Student: One arginine on this target seems to draw a crowd, sitting on a helix with leucines close by and binder side chains reaching it from several loops. The target is a DUF3136 domain-containing protein from Synechococcales, and the binder is a nanobody.
Target sequence: MAKAPKITIDELEAKYPLYCKALKLLVKEARAIEEIKRSLCWDRLALLHRSLPGRYKSPEHLMDLLQRPQPVS
Starting nanobody: EVQLAESGGGLVEPGGSLRLSCAASGRTSSIIDMGWGRQAPGKQRELVATIDSGGLTAYVDSVKGRFTISRDNAKNTVYLQMNSLKPEDTAVYYCNALLELRGGGYGDSWGQGTQVTVSS

Folding the sequences together gives this model.
């Protein structure tokens, strides 16, 4: 049966484990997203994301998935 | 804690090729991915190419199809093969590594740079 799997962090980790690790490190920073996006580390991650299949959408989308609960800030 | 040493720069004619190398030493277990940036005279440093330790690569549009990044995980060394060089590629090329810091968080390490000059 054809599956329409949603992307998950578990799938990302299985297929792109080192990209997933880098993304998790960025999320560990308790900084505003605009500050994170000014860093060279973000620029590198965004560049790497261009090599991922399009169904992974964007680095921002994957950050959202990692931060499943949205802490009030 | 991580030192990066670039080599392989030089003077080359347009259309020529160079291969850059970057050897990492020190606390190399903290390295998450490595890459190359460059800074041309009067311009800001820009990323060129990056590779993670699993081999996923990416390039800025201006070098796609001409530059190839690769790595030797056993030697903690990355290479940048630069073909079809143009005068616009003239810059100091810096090796870069994304590091996992002690206590959490991330940081960057940069080498001292190697000059690439493409003279027309």
Counting straight along each chain as shown, that arginine is Arg44 of the target. What meets it at the start?

Tutor: In the starting model, the binder's Asp33 in CDR1 and Asp108 in CDR3 both form salt bridges with it. Asn96 hydrogen-bonds to it, and Leu47 and Leu98 lie against it. Around it, target residues Leu18, Leu40, Leu47 and Leu48 offer greasy surface, while Lys21 and Arg50 add positive charge. Bear in mind that structures and rankings alike are computed from a modelled interface, not measured. Each design is compared with the best design so far, and replaces it only if predicted to be better.

Student: Take D33G and D108A together, which remove both acids facing Arg44. In which direction do they push binding?

Tutor: Upward, by prediction, and plainly so; this becomes the best design so far. Both salt bridges disappear. Gly33 only grazes Arg44, while Ala108 rests against target Leu40. Thr50 now hydrogen-bonds to Arg44, Asn96 trades its hydrogen bond there for contact with Leu40, and Tyr106 gains Ser39. Perhaps two acids were more than one arginine could repay, and a small apolar residue suits Leu40 better. The mutations came together, so neither earns the credit alone.

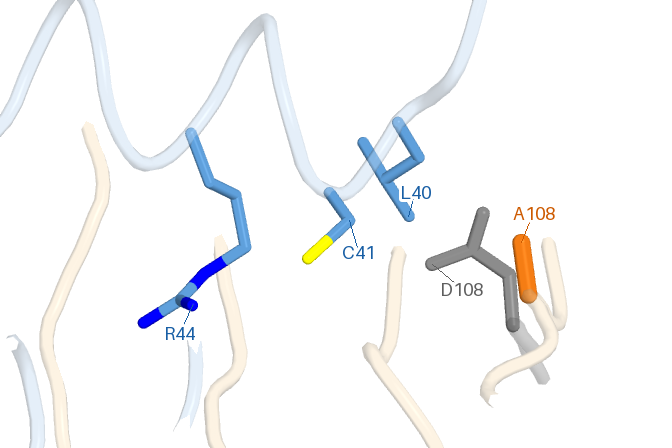
D108A, with the old side chain in gray, the new one in orange and target residues Leu40, Cys41 and Arg44 in blue. The close-ups each come from a single predicted structure, whose polar contacts are dashed; some don't hold up in repeat predictions, and the text doesn't count them.

Student: Next, I32V in CDR1 and D52S in CDR2. Do they turn this into a better or a worse binder?

Tutor: A far worse binder, according to the prediction, so the best design so far stays. Before the change, Ile32 lightly touches Lys21, Leu25 and Arg44, and Asp52 lies against Leu18. The model can't place either replacement reliably, so the contacts give no explanation. All we can say is that this pair is predicted to be costly.

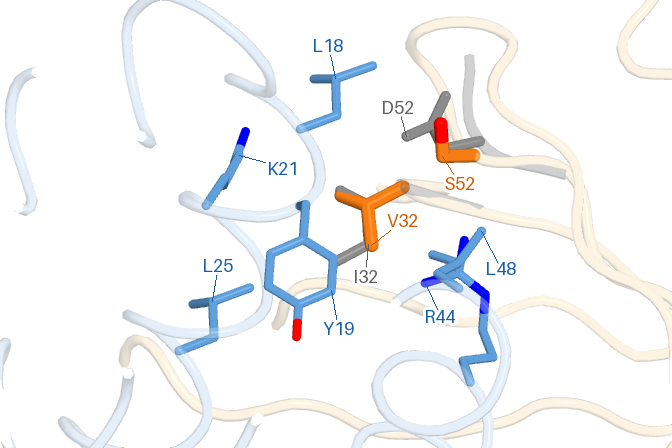
D52S and I32V, laid onto the earlier design's pose, near target residues Leu18, Tyr19, Lys21, Leu25, Arg44 and Leu48.

Student: Now G33A in CDR1 with G103R in CDR3. Is that design a stronger binder than the best so far?

Tutor: No, it is predicted to be weaker, and it isn't carried forward. Ala33 does press on Arg44 where Gly33 only grazed it, but CDR2 shifts its contacts. Thr50 gains Arg44 and loses Leu48, Leu56 swaps Ser51 for Leu18, and Thr57 loses its backbone hydrogen bond to Ser51. Position 103 has no steady contact before or after. One inference is that even a methyl group at 33 takes room that CDR2 needs, though Arg103 can't be ruled out.

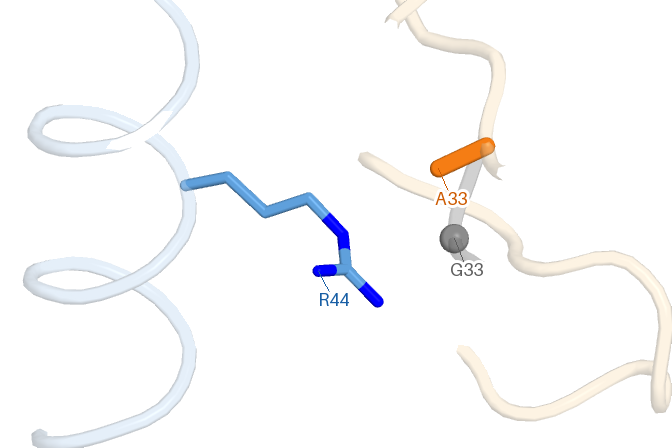
G33A beside target residue Arg44.

Student: What about G103A and G104T, both in the CDR3 glycine stretch? In which direction do they push binding?

Tutor: Nowhere much; the predicted binding stays about level, and the best design so far is kept. Ala103 now brushes Glu29, and Thr104 exchanges slight contacts with Leu25 and Lys28 for slight ones with Glu29 and Arg31. Elsewhere, Ile32 gains a backbone hydrogen bond to Arg44, and Thr50 leans on that arginine too. These two side chains are small and sit at the edge of the contact, which probably explains why little changes.

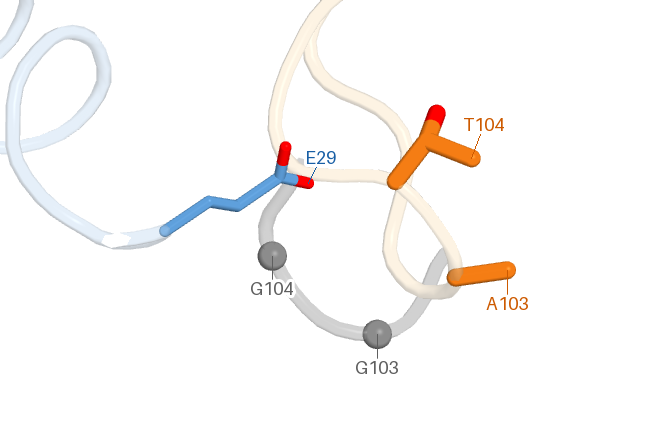
G104T and G103A, with the old binder laid onto the new pose, near target residue Glu29.

Student: Then I51L in CDR2 with A108S in CDR3: a better or a worse binder?

Tutor: Neither; it is predicted to be comparable, so nothing is carried forward. Leu51 touches Arg44 as lightly as Ile51 did, and Ser108 still rests against Leu40. Thr50 keeps company with Arg44 but gives up its hydrogen bond for plain contact. Serine is nearly as small as alanine, so it likely fits the same space beside Leu40.

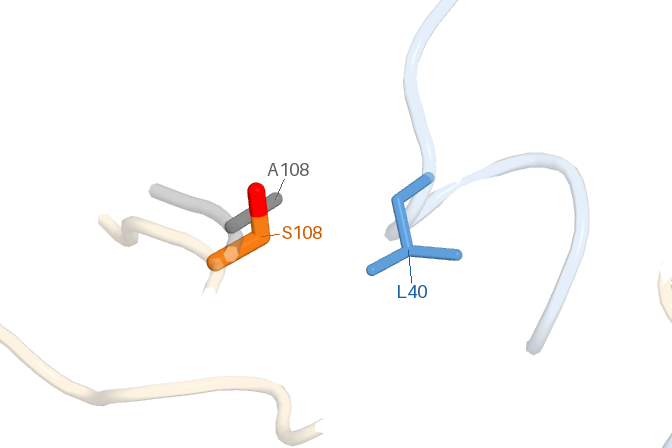
A108S beside target residue Leu40.

Student: D52E lengthens the CDR2 acid, and N96R puts a positive charge in CDR3. Is this design stronger than the best so far?

Tutor: No, it is predicted to be far weaker, and the best design so far stands. Asp52 had been against Leu18 and Asn96 against Leu40, but neither new side chain has a dependable position in the model. Arg96 would bring positive charge close to Arg44, and like charges repel, so that may contribute. It remains a guess, and D52E could be just as responsible.

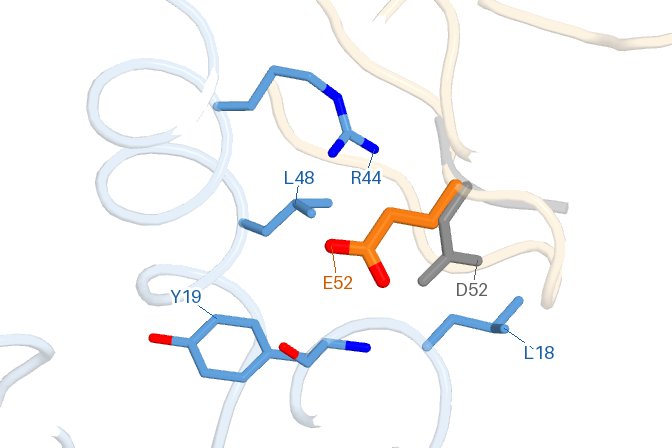
D52E, laid onto the earlier design's pose, near target residues Leu18, Tyr19, Arg44 and Leu48.

Student: L56I in CDR2 looks mild, and G105K adds a lysine to CDR3. Which way do they push binding?

Tutor: Downward, and by a large margin in the prediction; the design is dropped. Leu56 had sat against Leu48 and Ser51, whereas Ile56 only skims Leu48. Lys105 makes the same faint contacts with Leu25 and Glu29 that Gly105 made, and Thr50 picks up Arg44. Isoleucine is as greasy as leucine but shaped differently, so shape may matter at 56. The lysine's share is unknown.

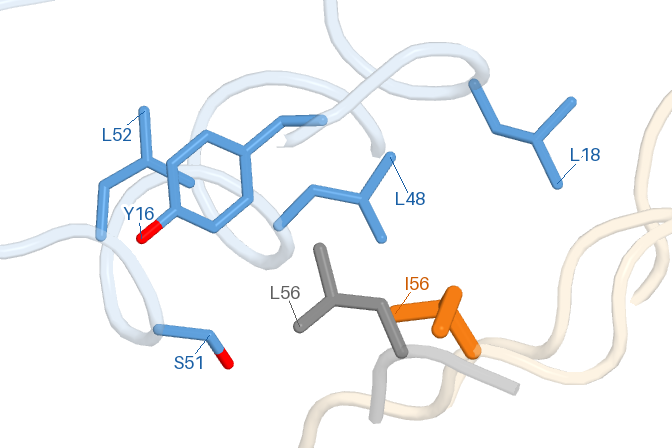
L56I near target residues Tyr16, Leu18, Leu48, Ser51 and Leu52.

Student: How about G54L in CDR2 with Y106F in CDR3? Does this make a better or a worse binder?

Tutor: It is expected to be comparable, so the best design so far remains. Leu54 settles against Pro17 and Leu18, where Gly54 barely met Leu18. Phe106 loses Leu25 but keeps Leu26, Glu29, Ser39 and Cys41, and its backbone hydrogen-bonds to Glu29. The ring probably does most of the work at 106, although a gain from Leu54 could be hiding a small loss.

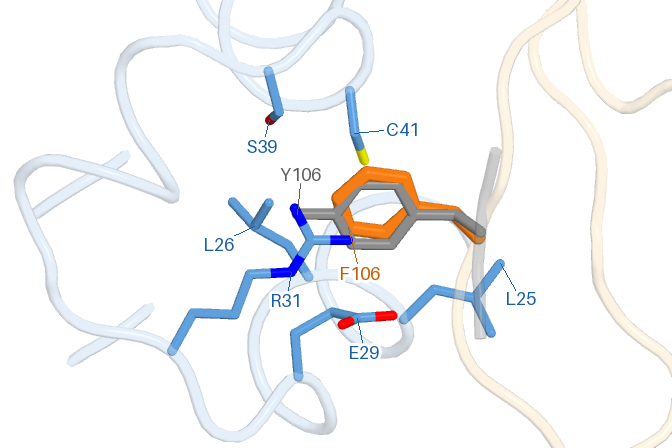
Y106F near target residues Leu25, Leu26, Glu29, Arg31, Ser39 and Cys41.

Student: T50W puts a large aromatic in CDR2, and G54D adds an acid nearby. Is that stronger than the best design so far?

Tutor: No, the prediction is far weaker, and neither mutation is kept. Thr50 had hydrogen-bonded to Arg44 and lain against target Leu47 and Leu48. Trp50 covers Leu40 and Arg44 instead. Asp54 reaches Leu18, while Asp52 leaves Leu18 for a salt bridge with Arg44. Leu98 gains Leu40, but the binder's Leu47 loses Arg44 and Leu56 loses Ser51. Tryptophan is probably too bulky here, and the new salt bridge doesn't make up the difference.

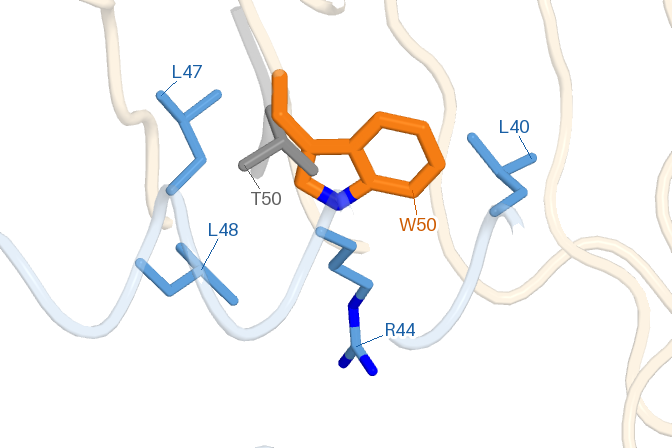
T50W near target residues Leu40, Arg44, Leu47 and Leu48.

Student: M34W in CDR1 and N96M in CDR3: in which direction?

Tutor: Downward again in the prediction, and far down, so the best design so far is unchanged. Met34 had only a light touch on Arg44, and Asn96 leaned on Leu40. The model gives neither replacement a trustworthy position, so the contacts can't explain the drop. It does caution us against blaming charge alone for trouble at 96, since methionine is neutral.

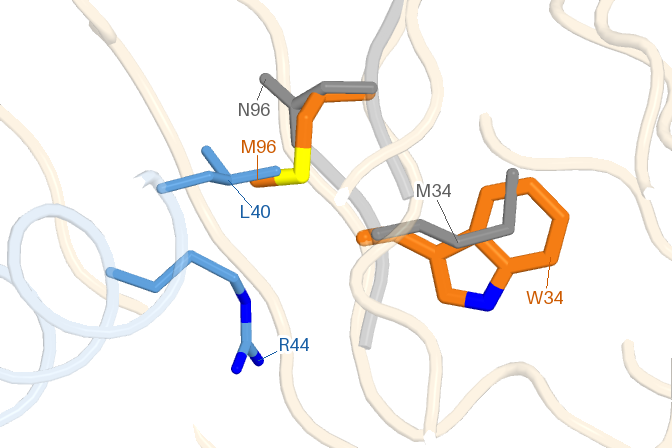
N96M and M34W, laid onto the earlier design's pose, near target residues Leu40 and Arg44.

Student: N96R comes back here, now with A97G beside it in CDR3. Better or worse?

Tutor: A far worse binder, by prediction, and it isn't carried forward. Asn96's contact with Leu40 and Ala97's faint one have no reliable counterparts in the new model. Arg96 has now appeared in two poor designs with different partners. That fits the idea that positive charge is unwelcome near Arg44, but neither design tests it alone.

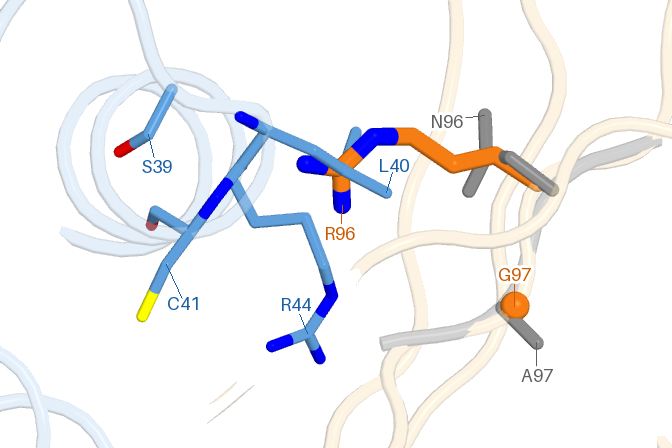
N96R and A97G, laid onto the earlier design's pose, near target residues Ser39, Leu40, Cys41 and Arg44.

Student: I32L in CDR1 with G54A in CDR2 changes very little bulk. Is it stronger than the best design so far?

Tutor: Yes, it is predicted to be stronger, by a plain margin, and it becomes the best design so far. Ile32 had only light contacts with Lys21, Leu25 and Arg44; Leu32 lies firmly along Lys21. Ala54 does the same on Leu18, and Leu56 trades Ser51 for Tyr16. Small apolar additions seem to fill space without disturbing much, though the pair shares the credit.

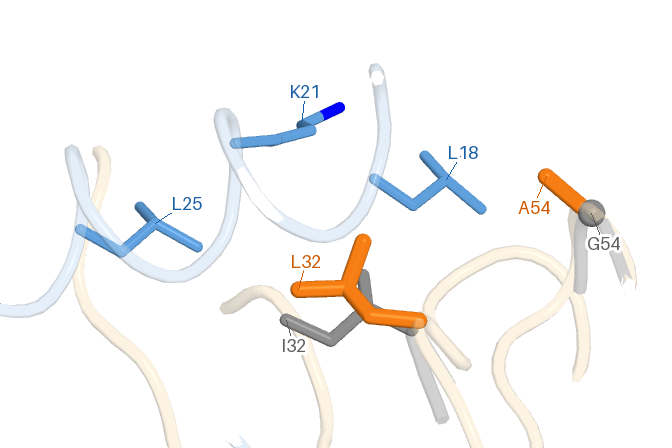
I32L and G54A near target residues Leu18, Lys21 and Leu25.

Student: From that new best, G33Y and L56W add two aromatics. Which way does binding go?

Tutor: Downward, and far, in the prediction; the best design so far holds. Tyr33 looks busy: its side chain hydrogen-bonds to the backbone of Leu18 and Tyr19 and covers Leu18, Arg44 and Leu48. Asn96 also regains a hydrogen bond to Arg44. But Trp56 merely brushes Leu48 and Ser51, losing Tyr16. Thr50 swaps Leu47 for Arg44, Ala54 leaves Leu18, and Thr57 loses its backbone hydrogen bond. The added bulk probably displaces CDR2.

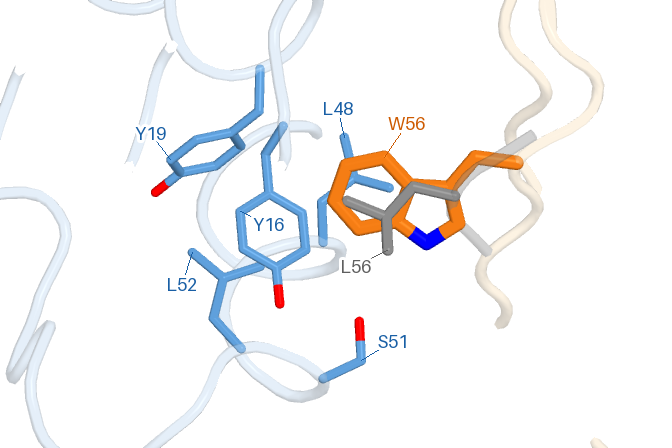
L56W near target residues Tyr16, Tyr19, Leu48, Ser51 and Leu52.

Student: And the opposite, L56A with T57A, trimming CDR2: a better or a worse binder?

Tutor: Far worse, the prediction says, so both are left behind. Ala56 loses Tyr16 and only skims Leu48. Ala57 touches Ser51 lightly, without the backbone hydrogen bond Thr57 made. The binder's Leu47 shifts from target Leu40 to target Leu47, Thr50 gains Arg44, Ala58 loses Leu48, and Tyr106 loses Ser39. Alanine is probably too short to cover what Leu56 covered, but T57A may share the blame.

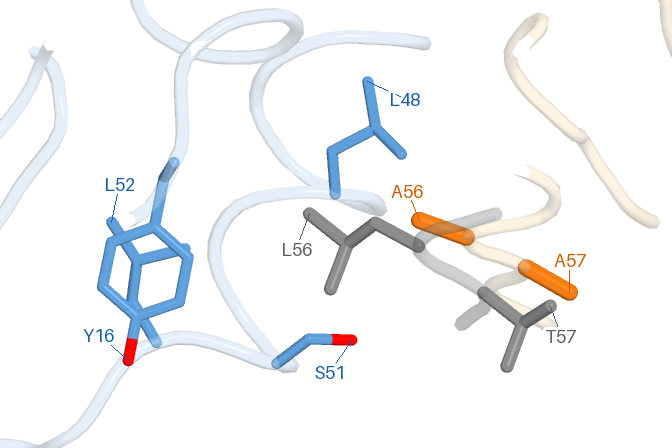
L56A and T57A near target residues Tyr16, Leu48, Ser51 and Leu52.

Student: L32E would face Lys21 with an acid, and G33S adds a hydroxyl near Arg44. Is this one stronger?

Tutor: No, it is predicted to be far weaker, and it isn't kept. Yet Glu32 does form a salt bridge with Lys21, and Ser33 hydrogen-bonds to Arg44 and lies against it. Those contacts look like gains, so they don't explain the result. The lesson is that an added polar contact needn't mean better predicted binding.

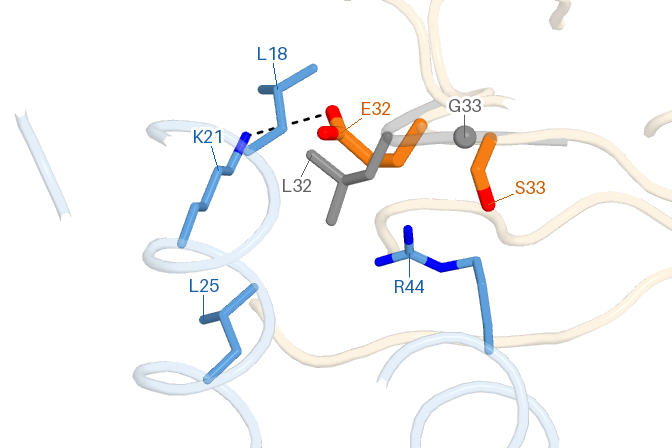
L32E and G33S near target residues Leu18, Lys21, Leu25 and Arg44.

Student: G33E returns an acid to position 33, and L98I reshapes a CDR3 leucine. In which direction?

Tutor: Downward, with a large predicted loss, so the best design so far stays. Glu33 forms a salt bridge with Arg44, and Asn96 hydrogen-bonds there too. Ile98 keeps Cys41 and Arg44 and adds Leu40. Against that, the binder's Leu47 loses Leu40, and Leu56 goes from Tyr16 back to Ser51; Thr50 gains Arg44. Glutamate may be too large for a place where glycine sits, but L98I isn't separated from it.

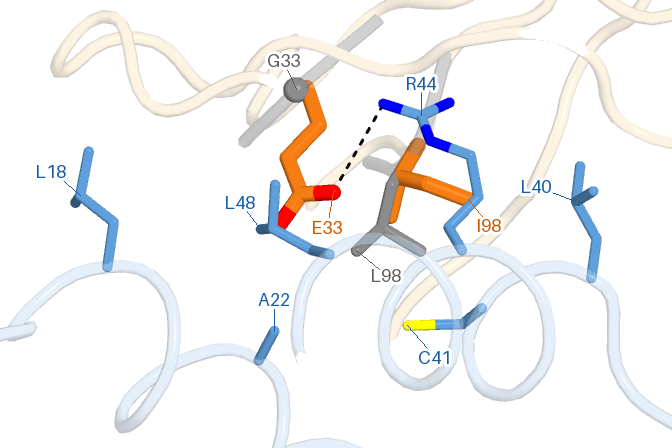
L98I and G33E near target residues Leu18, Ala22, Leu40, Cys41, Arg44 and Leu48.

Student: So where does that leave us?

Tutor: With the design carrying D33G, D108A, I32L and G54A. It is predicted to be far better than the start, with moderate confidence in its modelled interface.
Final nanobody: EVQLAESGGGLVEPGGSLRLSCAASGRTSSILGMGWGRQAPGKQRELVATIDSAGLTAYVDSVKGRFTISRDNAKNTVYLQMNSLKPEDTAVYYCNALLELRGGGYGASWGQGTQVTVSS

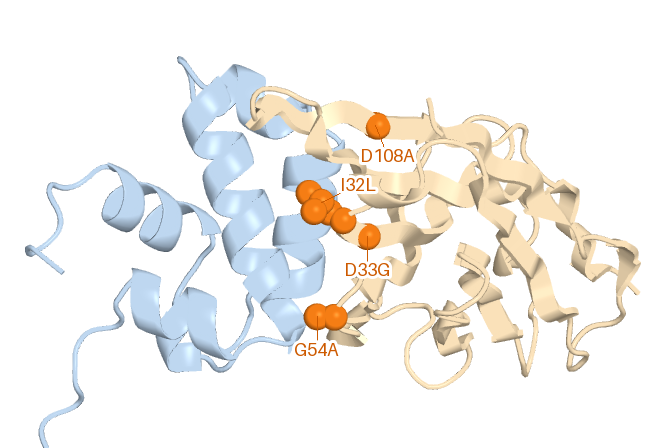
The whole final complex, target in pale blue and binder in pale orange, with the side chains that differ from the start as orange spheres.

Student: What does this target want from a binder, then?

Tutor: The predictions favor a close, mostly greasy fit around Arg44, with few charges. Leu47, Leu98 and Ala108 cover Leu40, Cys41 and Arg44, and Ser108 does about as well as alanine. Position 106 wants an aromatic ring over Leu26, Glu29 and Cys41; phenylalanine roughly matches tyrosine. In CDR2, Thr50 suits its spot by being small and able to hydrogen-bond to Arg44, and Leu56 covers Tyr16 and Leu48. Isoleucine, tryptophan and alanine at 56 all appear in far worse designs, always with a partner mutation.

Student: And the smaller positions?

Tutor: Keep glycine at 33: alanine, serine, tyrosine and glutamate there all come in poorer designs, again never alone. Leucine at 32 and alanine at 54 came in together with an improvement. Asp52 and Asn96 are best left as they are, since every design changing them falls far behind, though partners cloud the cause. Two salt bridges, Glu100 with Lys21 and Asp61 with Arg50, persist in the final model and were never tested by mutation. What to avoid is bulk at 33 or 50, positive charge at 96, and extra acids near Arg44 or Lys21 added just to win a salt bridge.